Researcher: The target is a DUF3316 domain-containing protein from Moritella, and the binder is a nanobody.

Target sequence: MKTLILVTALTLSFQSLASPVREISSNTEIYIGITESRAEAYEQGVNTLQQLKLLTGNQAYKKLNLVNVSTVRNSVRVNDGRVYVDEFADADGSLKYQAKVKLSYSYKESGSNR

Starting nanobody: QVQLVESGGGMVQPGGSLRLSCAASGFKFSYYLMSWVRRAPGKGPEWVSYIFSDADTTIYADSVKGRFTISRDNAKNTLYLQMNSLKPEDTALYYCARFKLVGLKEFYYWGQGTQVTVSS

Co-folded model of the target and the binder:
């Protein structure tokens, strides 16, 4: 098994974007599938959070479903988040677990509105 | 223990196609972002593509966009790379890699690789 440190540059340049407006921070929740154990729910949730943190610009815009927000699409950034796991029982008494990611993101408002 | 076994490499003429496969075991494949990374002769590793655990979100290096397609089958624990319109500069050892983030650093577990050679 090999491990390699690979640095990926995902930074977008905004020199060509003359946005006159402030940067906005917001939060969202992303629900993940139901698992049979708490450990699996956390594993799936943490891996989902790590994947979301790779998204920038238009990919983050689409994944976070920001279509109804006046946003400069390539300015969207995922900041950080936390994984929470809810425990619940089905009617047969079996315990189930659902991970959710509470995620912070930021973006610049569209210049047409400022 | 994590195992990643690449296959499907070979020799092909420029403009040709190859499909790489990667069999994964020893971890919950469907939970992880998977990647293809390549190492050309005399060069360091170069990231090729990511695919998210949901199989819908894909990200490509500019050098391969429009020519390569990453995909996965979570039921079969298998990762794929369809390579079309191959160029001599695509010659490299191709690795299937599992992504892991530790702090701000990105780490990959990867296999032995499969050789792709593009020459006339």
């Amino acid at each position: 098994m090999k491990t390699l440190i690979l640095v990926t540059a995902l930074t977008l340049s905004f020199q060509s974007l003359a946005s006159p407006v402030r940067e906005i921070s917001s939060n969202t929740e992303i629900y993940i599938g139901i698992t049979e154990s708490r450990a699996e729910a956390y594993e799936q949730g943490v891996n989902t959070l790590q994947q979301l943190k790779l998204l920038t610009g238009n990919q983050a815009y689409k994944k976070l479903n920001l279509v109804n927000v006046s946003t400069v699409r390539n300015s969207v950034r995922v900041n950080d988040g936390r994984v929470y796991v809810d425990e619940f029982a089905d009617a047969d008494g079996s315990l189930k677990y659902q991970a959710k990611v509470k995620l912070s993101y930021s973006y610049k408002e569209s210049g047409s509105n400022r | 223990q994590v195992q990643l076994v690449e296959s499907g490499g070979g020799m092909v003429q420029p403009g040709g196609s190859l499909r790489l496969s990667c069999a994964a075991s020893g971890f919950k494949f469907s939970y992880y972002l998977m990647s293809w990374v390549r190492r050309a002769p005399g060069k360091g590793p170069e990231w090729v593509s990511y695919i998210f655990s949901d199989a819908d979100t894909t990200i490509y290096a500019d050098s391969v966009k429009g020519r390569f397609t990453i995909s996965r089958d979570n039921a079969k624990n298998t990762l794929y790379l369809q390579m079309n319109s191959l160029k001599p500069e695509d010659t490299a050892l191709y690795y299937c890699a599992r992504f892991k983030l530790v702090g701000l650093k990105e780490f990959y577990y990867w296999g032995q690789g499969t050789q792709v050679t593009v020459s006339s």

Where do they meet?

Modeller: At a mostly helical target surface with acidic Glu40 and Glu43, the amides of Gln44, Asn47, Gln50, Gln51 and Gln59, hydrophobic Leu54 and Leu55, and basic Lys63. All structures are predicted, and every outcome reflects a computed assessment of the interface, not a measurement. Numbering is sequential rather than by an antibody scheme. Each variant alters the template, the best nanobody so far.

Researcher: What does p.Tyr31Phe do in CDR1?

Modeller: It is predicted to bind better and becomes the template. The ring still rests against target Glu43 and Gln44 and now reaches Glu40, while its backbone gains a hydrogen bond to Gln51. The hydroxyl appears unnecessary.

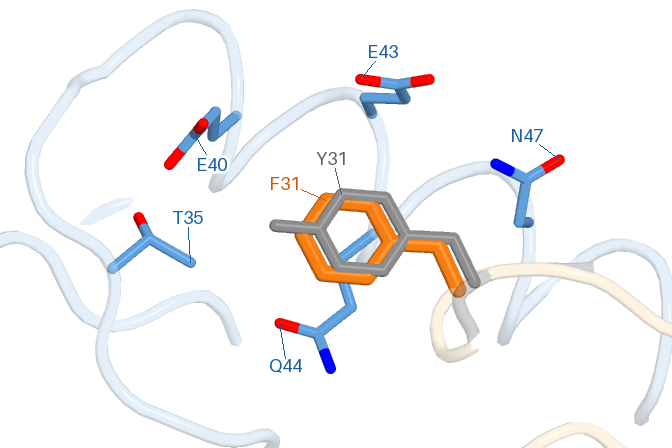
The p.Tyr31Phe replacement, old side chain gray and new orange, with target Glu40, Glu43 and Gln44 in blue. In every panel, a dashed line is a polar contact in that particular model; the text follows the consensus of the predictions, so the two can differ.

Researcher: And p.Phe52Leu + p.Ile59Leu + p.Lys100Ser + p.Glu106Arg, across CDR2 and CDR3?

Modeller: Predicted affinity rises, and all four carry forward. Binder Leu52 keeps the contacts with target Gln51 and Leu55, positions 59 and 100 stay marginal, and Arg106 newly grazes target Leu54. These small differences don't explain the gain.

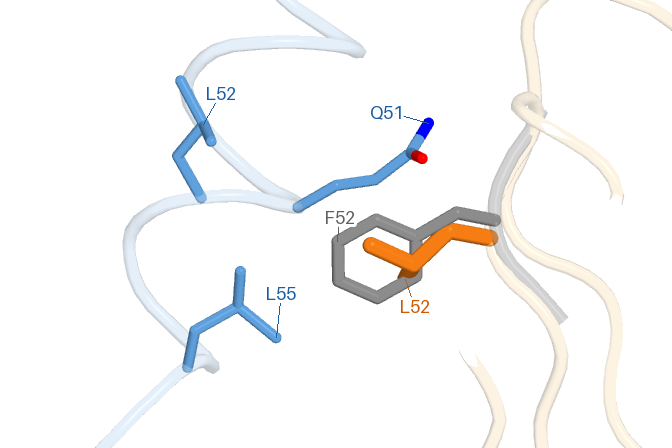
The p.Phe52Leu replacement beside target Gln51, Leu52 and Leu55.

Researcher: What about p.Phe31His + p.Ser53Gln?

Modeller: It is predicted to bind far worse, with no reliable placement. In the template, little Ser53 in CDR2 hydrogen-bonds to target Gln51 through backbone and side chain. Glutamine may not fit there, though replacing Phe31 could also be responsible.

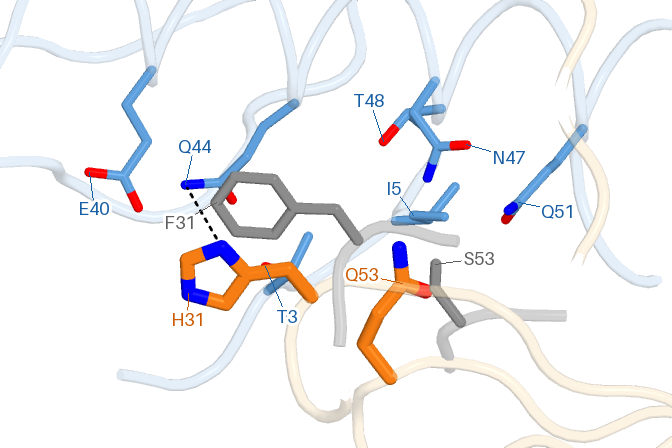
The p.Phe31His + p.Ser53Gln replacements with target Glu40, Gln44 and Gln51.

Researcher: How does p.Phe31Ser + p.Leu52His fare?

Modeller: Predicted affinity falls sharply, and the complex is too uncertain to interpret. Serine removes the ring that lies against the target helix, and histidine brings polarity near target Leu55. Either could hurt.

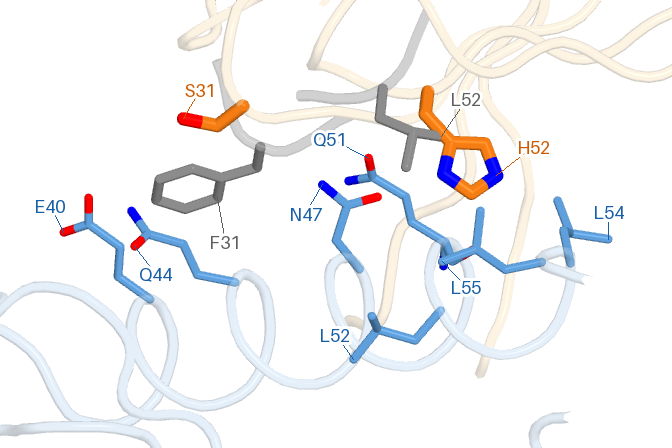
The p.Phe31Ser + p.Leu52His replacements with target Gln44, Gln51 and Leu55.

Researcher: And p.Phe31Leu + p.Leu59Ile?

Modeller: The pair is predicted to be strongly deleterious. Binder Ile59 sits closer against target Gln59, but Leu31 loses target Glu40 and Glu43, the nanobody shifts, and its Lys28 stops leaning on Glu40. Position 31 may need a flat ring rather than hydrophobicity alone.

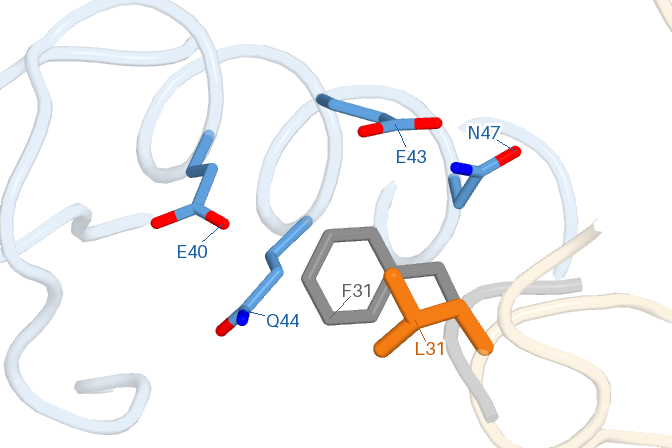
The p.Phe31Leu replacement with target Glu40, Glu43 and Gln44.

Researcher: What happens with p.Tyr32Ser + p.Arg106Val?

Modeller: It is predicted to bind much worse, and no dependable arrangement emerges. Template Tyr32 hydrogen-bonds to target Glu43 and lies against Asn47, a span serine probably cannot cover. Arg106 has little contact, but its share isn't separable.

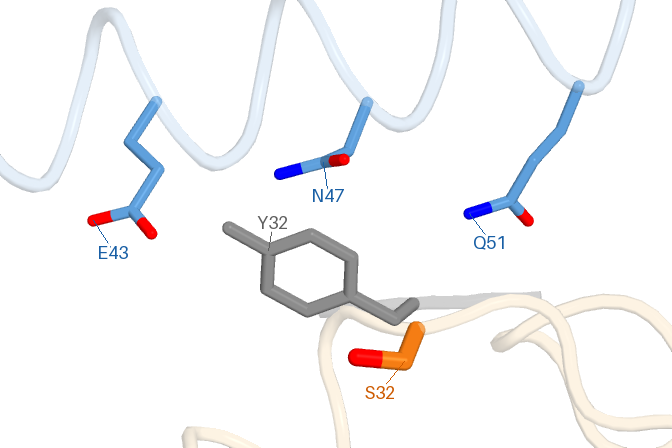
The p.Tyr32Ser replacement with target Glu43, Asn47 and Gln51.

Researcher: And p.Lys105Arg in CDR3?

Modeller: It is predicted to be neutral, so the template stays. The positive charge is conserved, and neither side chain consistently meets the target.

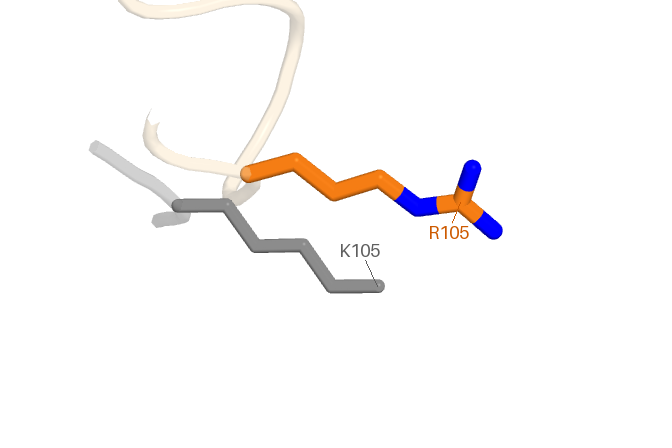
The p.Lys105Arg replacement, with no target residue near enough to draw.

Researcher: What does p.Thr57Met do in CDR2?

Modeller: Predicted affinity is about unchanged, and it isn't kept. Threonine only brushes target Leu55, Gln59 and Lys63, whereas the longer methionine settles against those and Lys62. Binder Asp56 also gains a salt bridge to Lys63. Extra contacts need not improve a design.

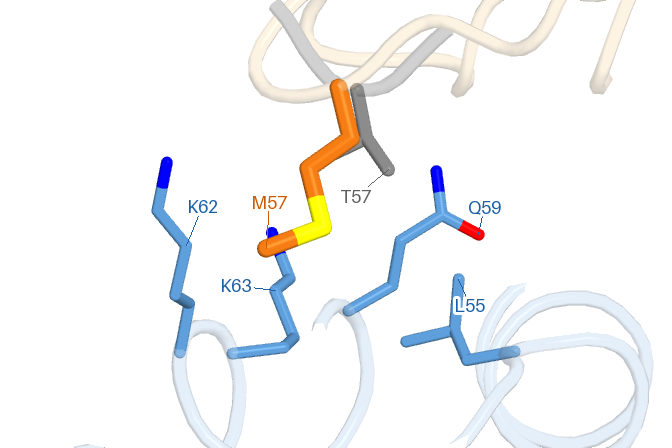
The p.Thr57Met replacement with target Leu55, Gln59, Lys62 and Lys63.

Researcher: How about p.Phe31Trp + p.Leu33Tyr + p.Ser100Val + p.Leu101Thr?

Modeller: This variant is predicted to bind worse. Trp31 keeps phenylalanine's contacts and Tyr33 adds target Leu54, but Thr101 loses a backbone hydrogen bond to target Gln50. The nanobody moves, perhaps to accommodate the larger rings, gaining CDR2 contacts while its Lys28 loses packing against target Glu40.

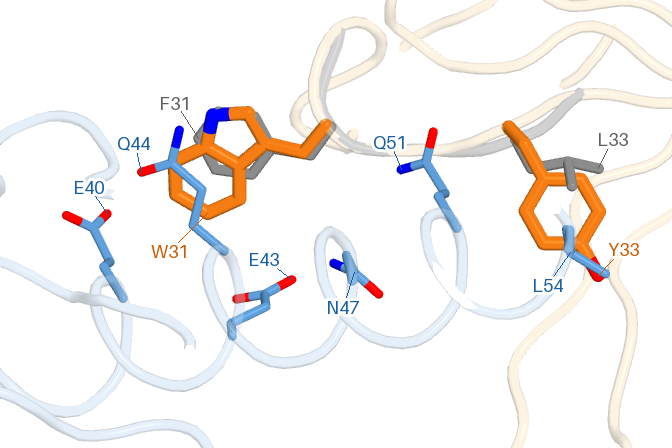
The p.Phe31Trp + p.Leu33Tyr replacements near target Glu40, Gln51 and Leu54, with the old binder overlaid on the new pose.

Researcher: And p.Phe31Tyr + p.Leu33Tyr + p.Phe99Leu + p.Arg106Val?

Modeller: Predicted affinity falls steeply. The nanobody repositions: residue 31 loses target Glu40 and Glu43, Tyr33 adds Asn47 and Gln50, and residue 99 leaves Leu54 for Val46, Asn47 and Gln50. Binder Lys28 loses its salt bridge to Glu40, and a new one from binder Arg98 to Glu43 apparently doesn't compensate.

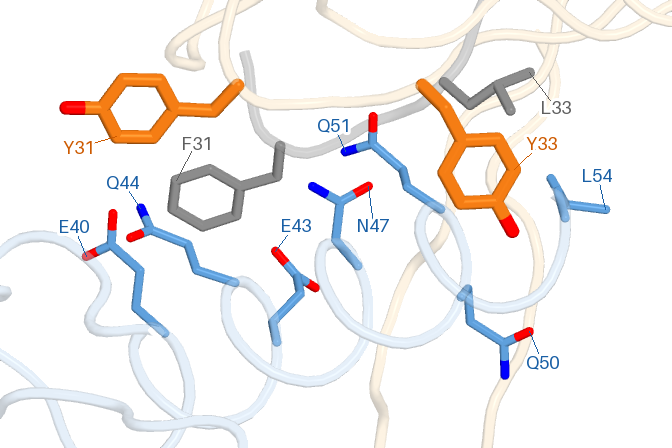
The p.Phe31Tyr + p.Leu33Tyr replacements with target Gln44, Asn47, Gln50 and Gln51.

Researcher: What of p.Tyr32Leu + p.Ser53Arg + p.Leu59Lys + p.Phe99Lys?

Modeller: It is predicted to be severely deleterious, without a trustworthy structure. Two hydrogen-bonding side chains disappear and three positive charges arrive, one replacing the ring against target Leu54. No single cause can be assigned.

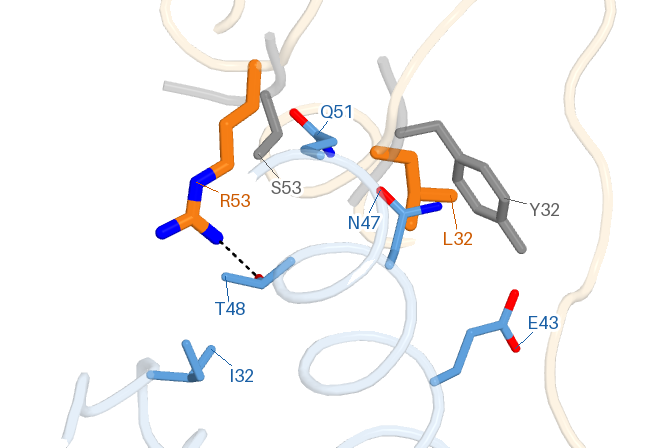
The p.Tyr32Leu + p.Ser53Arg replacements with target Glu43, Asn47 and Gln51.

Researcher: And p.Leu101Pro + p.Tyr108Asp in CDR3?

Modeller: The pair is predicted to be beneficial and joins the template. Residue 101 trades its packing and backbone hydrogen bond with target Gln50 for contact with Asn47. Proline may stiffen the loop usefully, although Asp108 could contribute despite having, like the tyrosine, no lasting target contact.

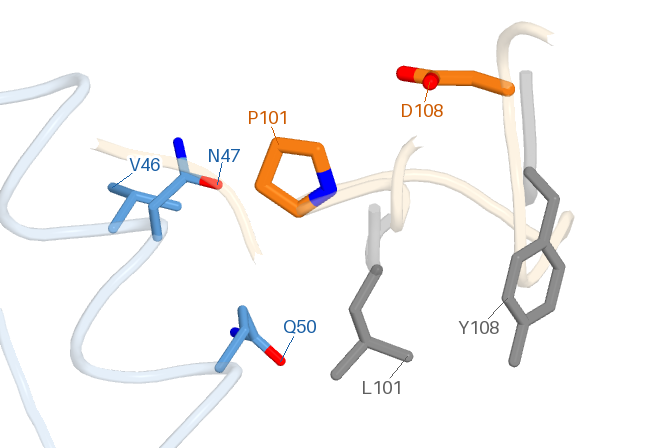
The p.Leu101Pro + p.Tyr108Asp replacements with target Val46, Asn47 and Gln50.

Researcher: What does the reversal p.Leu52Phe do?

Modeller: It is predicted to bind about as well, so leucine stays. Both hydrophobic side chains cover target Gln51 and Leu55. Added contacts from binder Tyr50 and Leu59 bring no evident advantage.

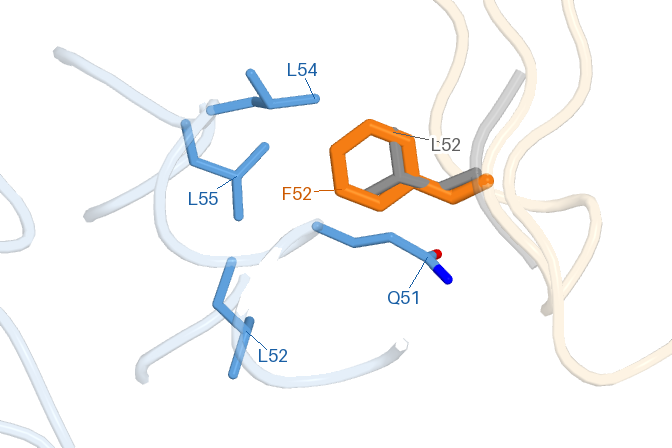
The p.Leu52Phe replacement with target Gln51, Leu54 and Leu55.

Researcher: And p.Tyr32Leu alone?

Modeller: Predicted affinity falls. Leucine keeps target Asn47 but loses both the hydrogen bond and the packing with Glu43, even as binder Lys28 gains a salt bridge there. This suggests that tyrosine's hydroxyl-bearing ring matters in its own right.

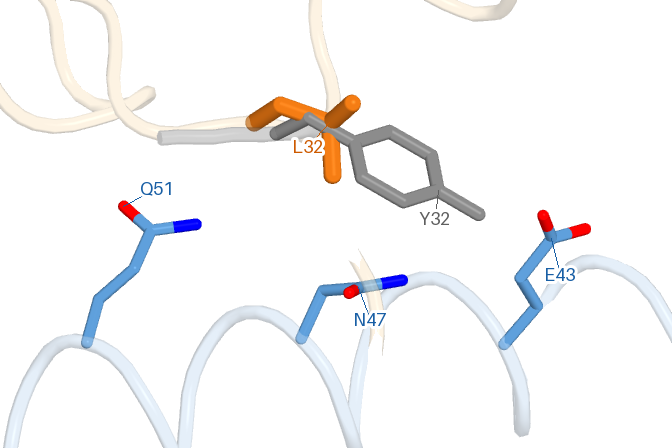
The p.Tyr32Leu replacement with target Glu43, Asn47 and Gln51.

Researcher: How does p.Tyr50Phe fare in CDR2?

Modeller: It is predicted to be neutral and isn't adopted. Phenylalanine rests more fully on target Leu54, which tyrosine only skims, but either ring seems acceptable.

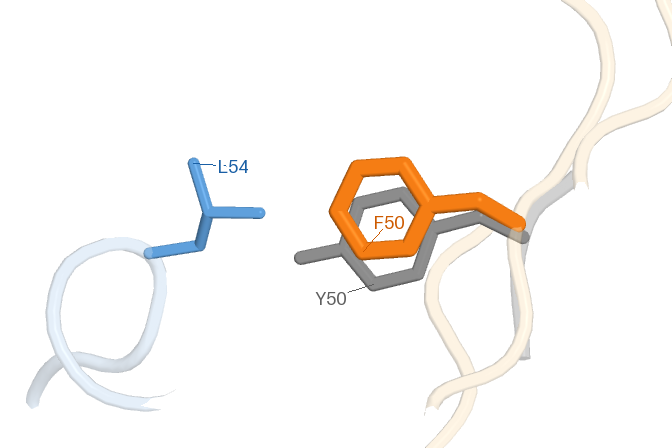
The p.Tyr50Phe replacement beside target Leu54.

Researcher: And p.Phe99Leu alone?

Modeller: Predicted affinity holds roughly level, leaving the template unchanged. The nanobody shifts and residue 99 moves from target Leu54 to Gln50. Binder Lys105 takes up contact with Leu54, possibly compensating.

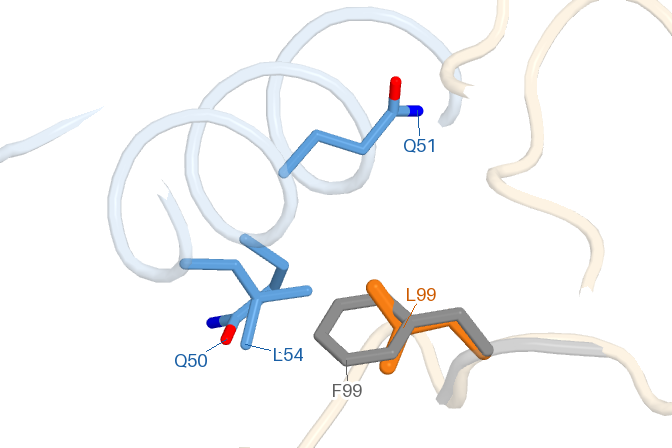
The p.Phe99Leu replacement near target Gln50 and Leu54, with the old binder overlaid on the new pose.

Researcher: What about p.Phe99Tyr?

Modeller: It is predicted to bind similarly, and phenylalanine stays. Either ring lies against target Leu54, so the hydroxyl seems merely tolerated.

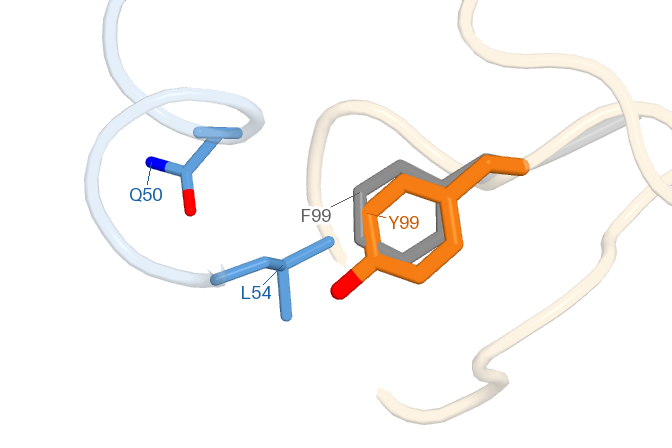
The p.Phe99Tyr replacement with target Gln50 and Leu54.

Researcher: And p.Leu52Phe + p.Ala55Gly + p.Phe99Leu + p.Asp108Tyr?

Modeller: The combination is predicted to be deleterious. Phe52 keeps target Gln51 and Leu55, Leu99 loses Leu54, and binder positions 55 and 108 have no stable contact before or after. Since the replacements at 52 and 99 are neutral individually, glycine's flexibility, losing Asp108 or a joint effect may be responsible.

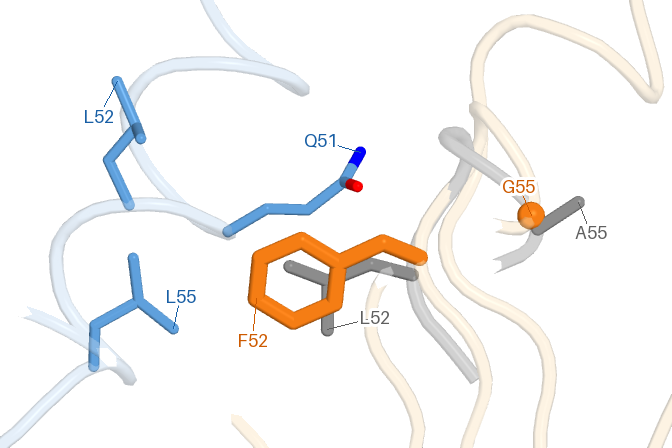
The p.Leu52Phe + p.Ala55Gly replacements with target Gln51, Leu52 and Leu55.

Researcher: Which design is best overall?

Modeller: The one carrying p.Tyr31Phe + p.Phe52Leu + p.Ile59Leu + p.Lys100Ser + p.Leu101Pro + p.Glu106Arg + p.Tyr108Asp. It is predicted to bind far better than the start, with a confidently modelled interface.

Final nanobody: QVQLVESGGGMVQPGGSLRLSCAASGFKFSFYLMSWVRRAPGKGPEWVSYILSDADTTLYADSVKGRFTISRDNAKNTLYLQMNSLKPEDTALYYCARFSPVGLKRFDYWGQGTQVTVSS

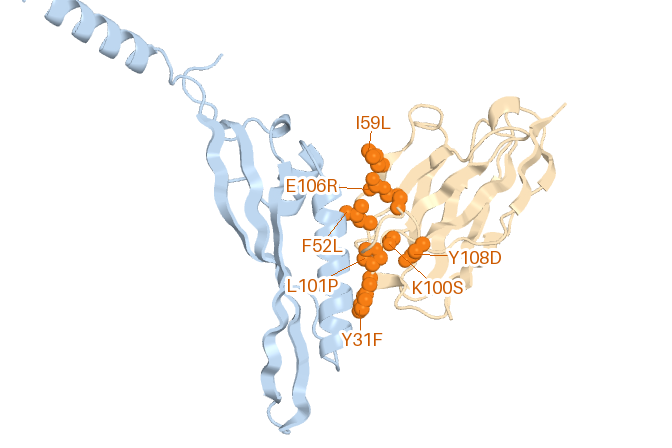
The final complex, target pale blue and binder pale orange, with side chains that differ from the start as orange spheres.

Researcher: What does this target want from a binder?

Modeller: The predictions favor aromatic rings in CDR1: Phe31 across target Glu40, Glu43 and Gln44, and Tyr32 hydrogen-bonded to Glu43. The favored design also retains salt bridges from binder Lys28 and Asp54 to target Glu40 and Lys63, binder Leu33 and Ser53 at target Gln51, and binder Thr58's backbone bond to target Gln59, though none is tested alone.

Binder position 52 accepts leucine or phenylalanine, 50 accepts tyrosine or phenylalanine, and 99 accepts any of the three. Pro101 and Asp108 are favored as a pair. The predictions argue against leucine at 32 and, from combined replacements only, against small, polar or aliphatic residues at 31 and bulkier ones at 33 or 53.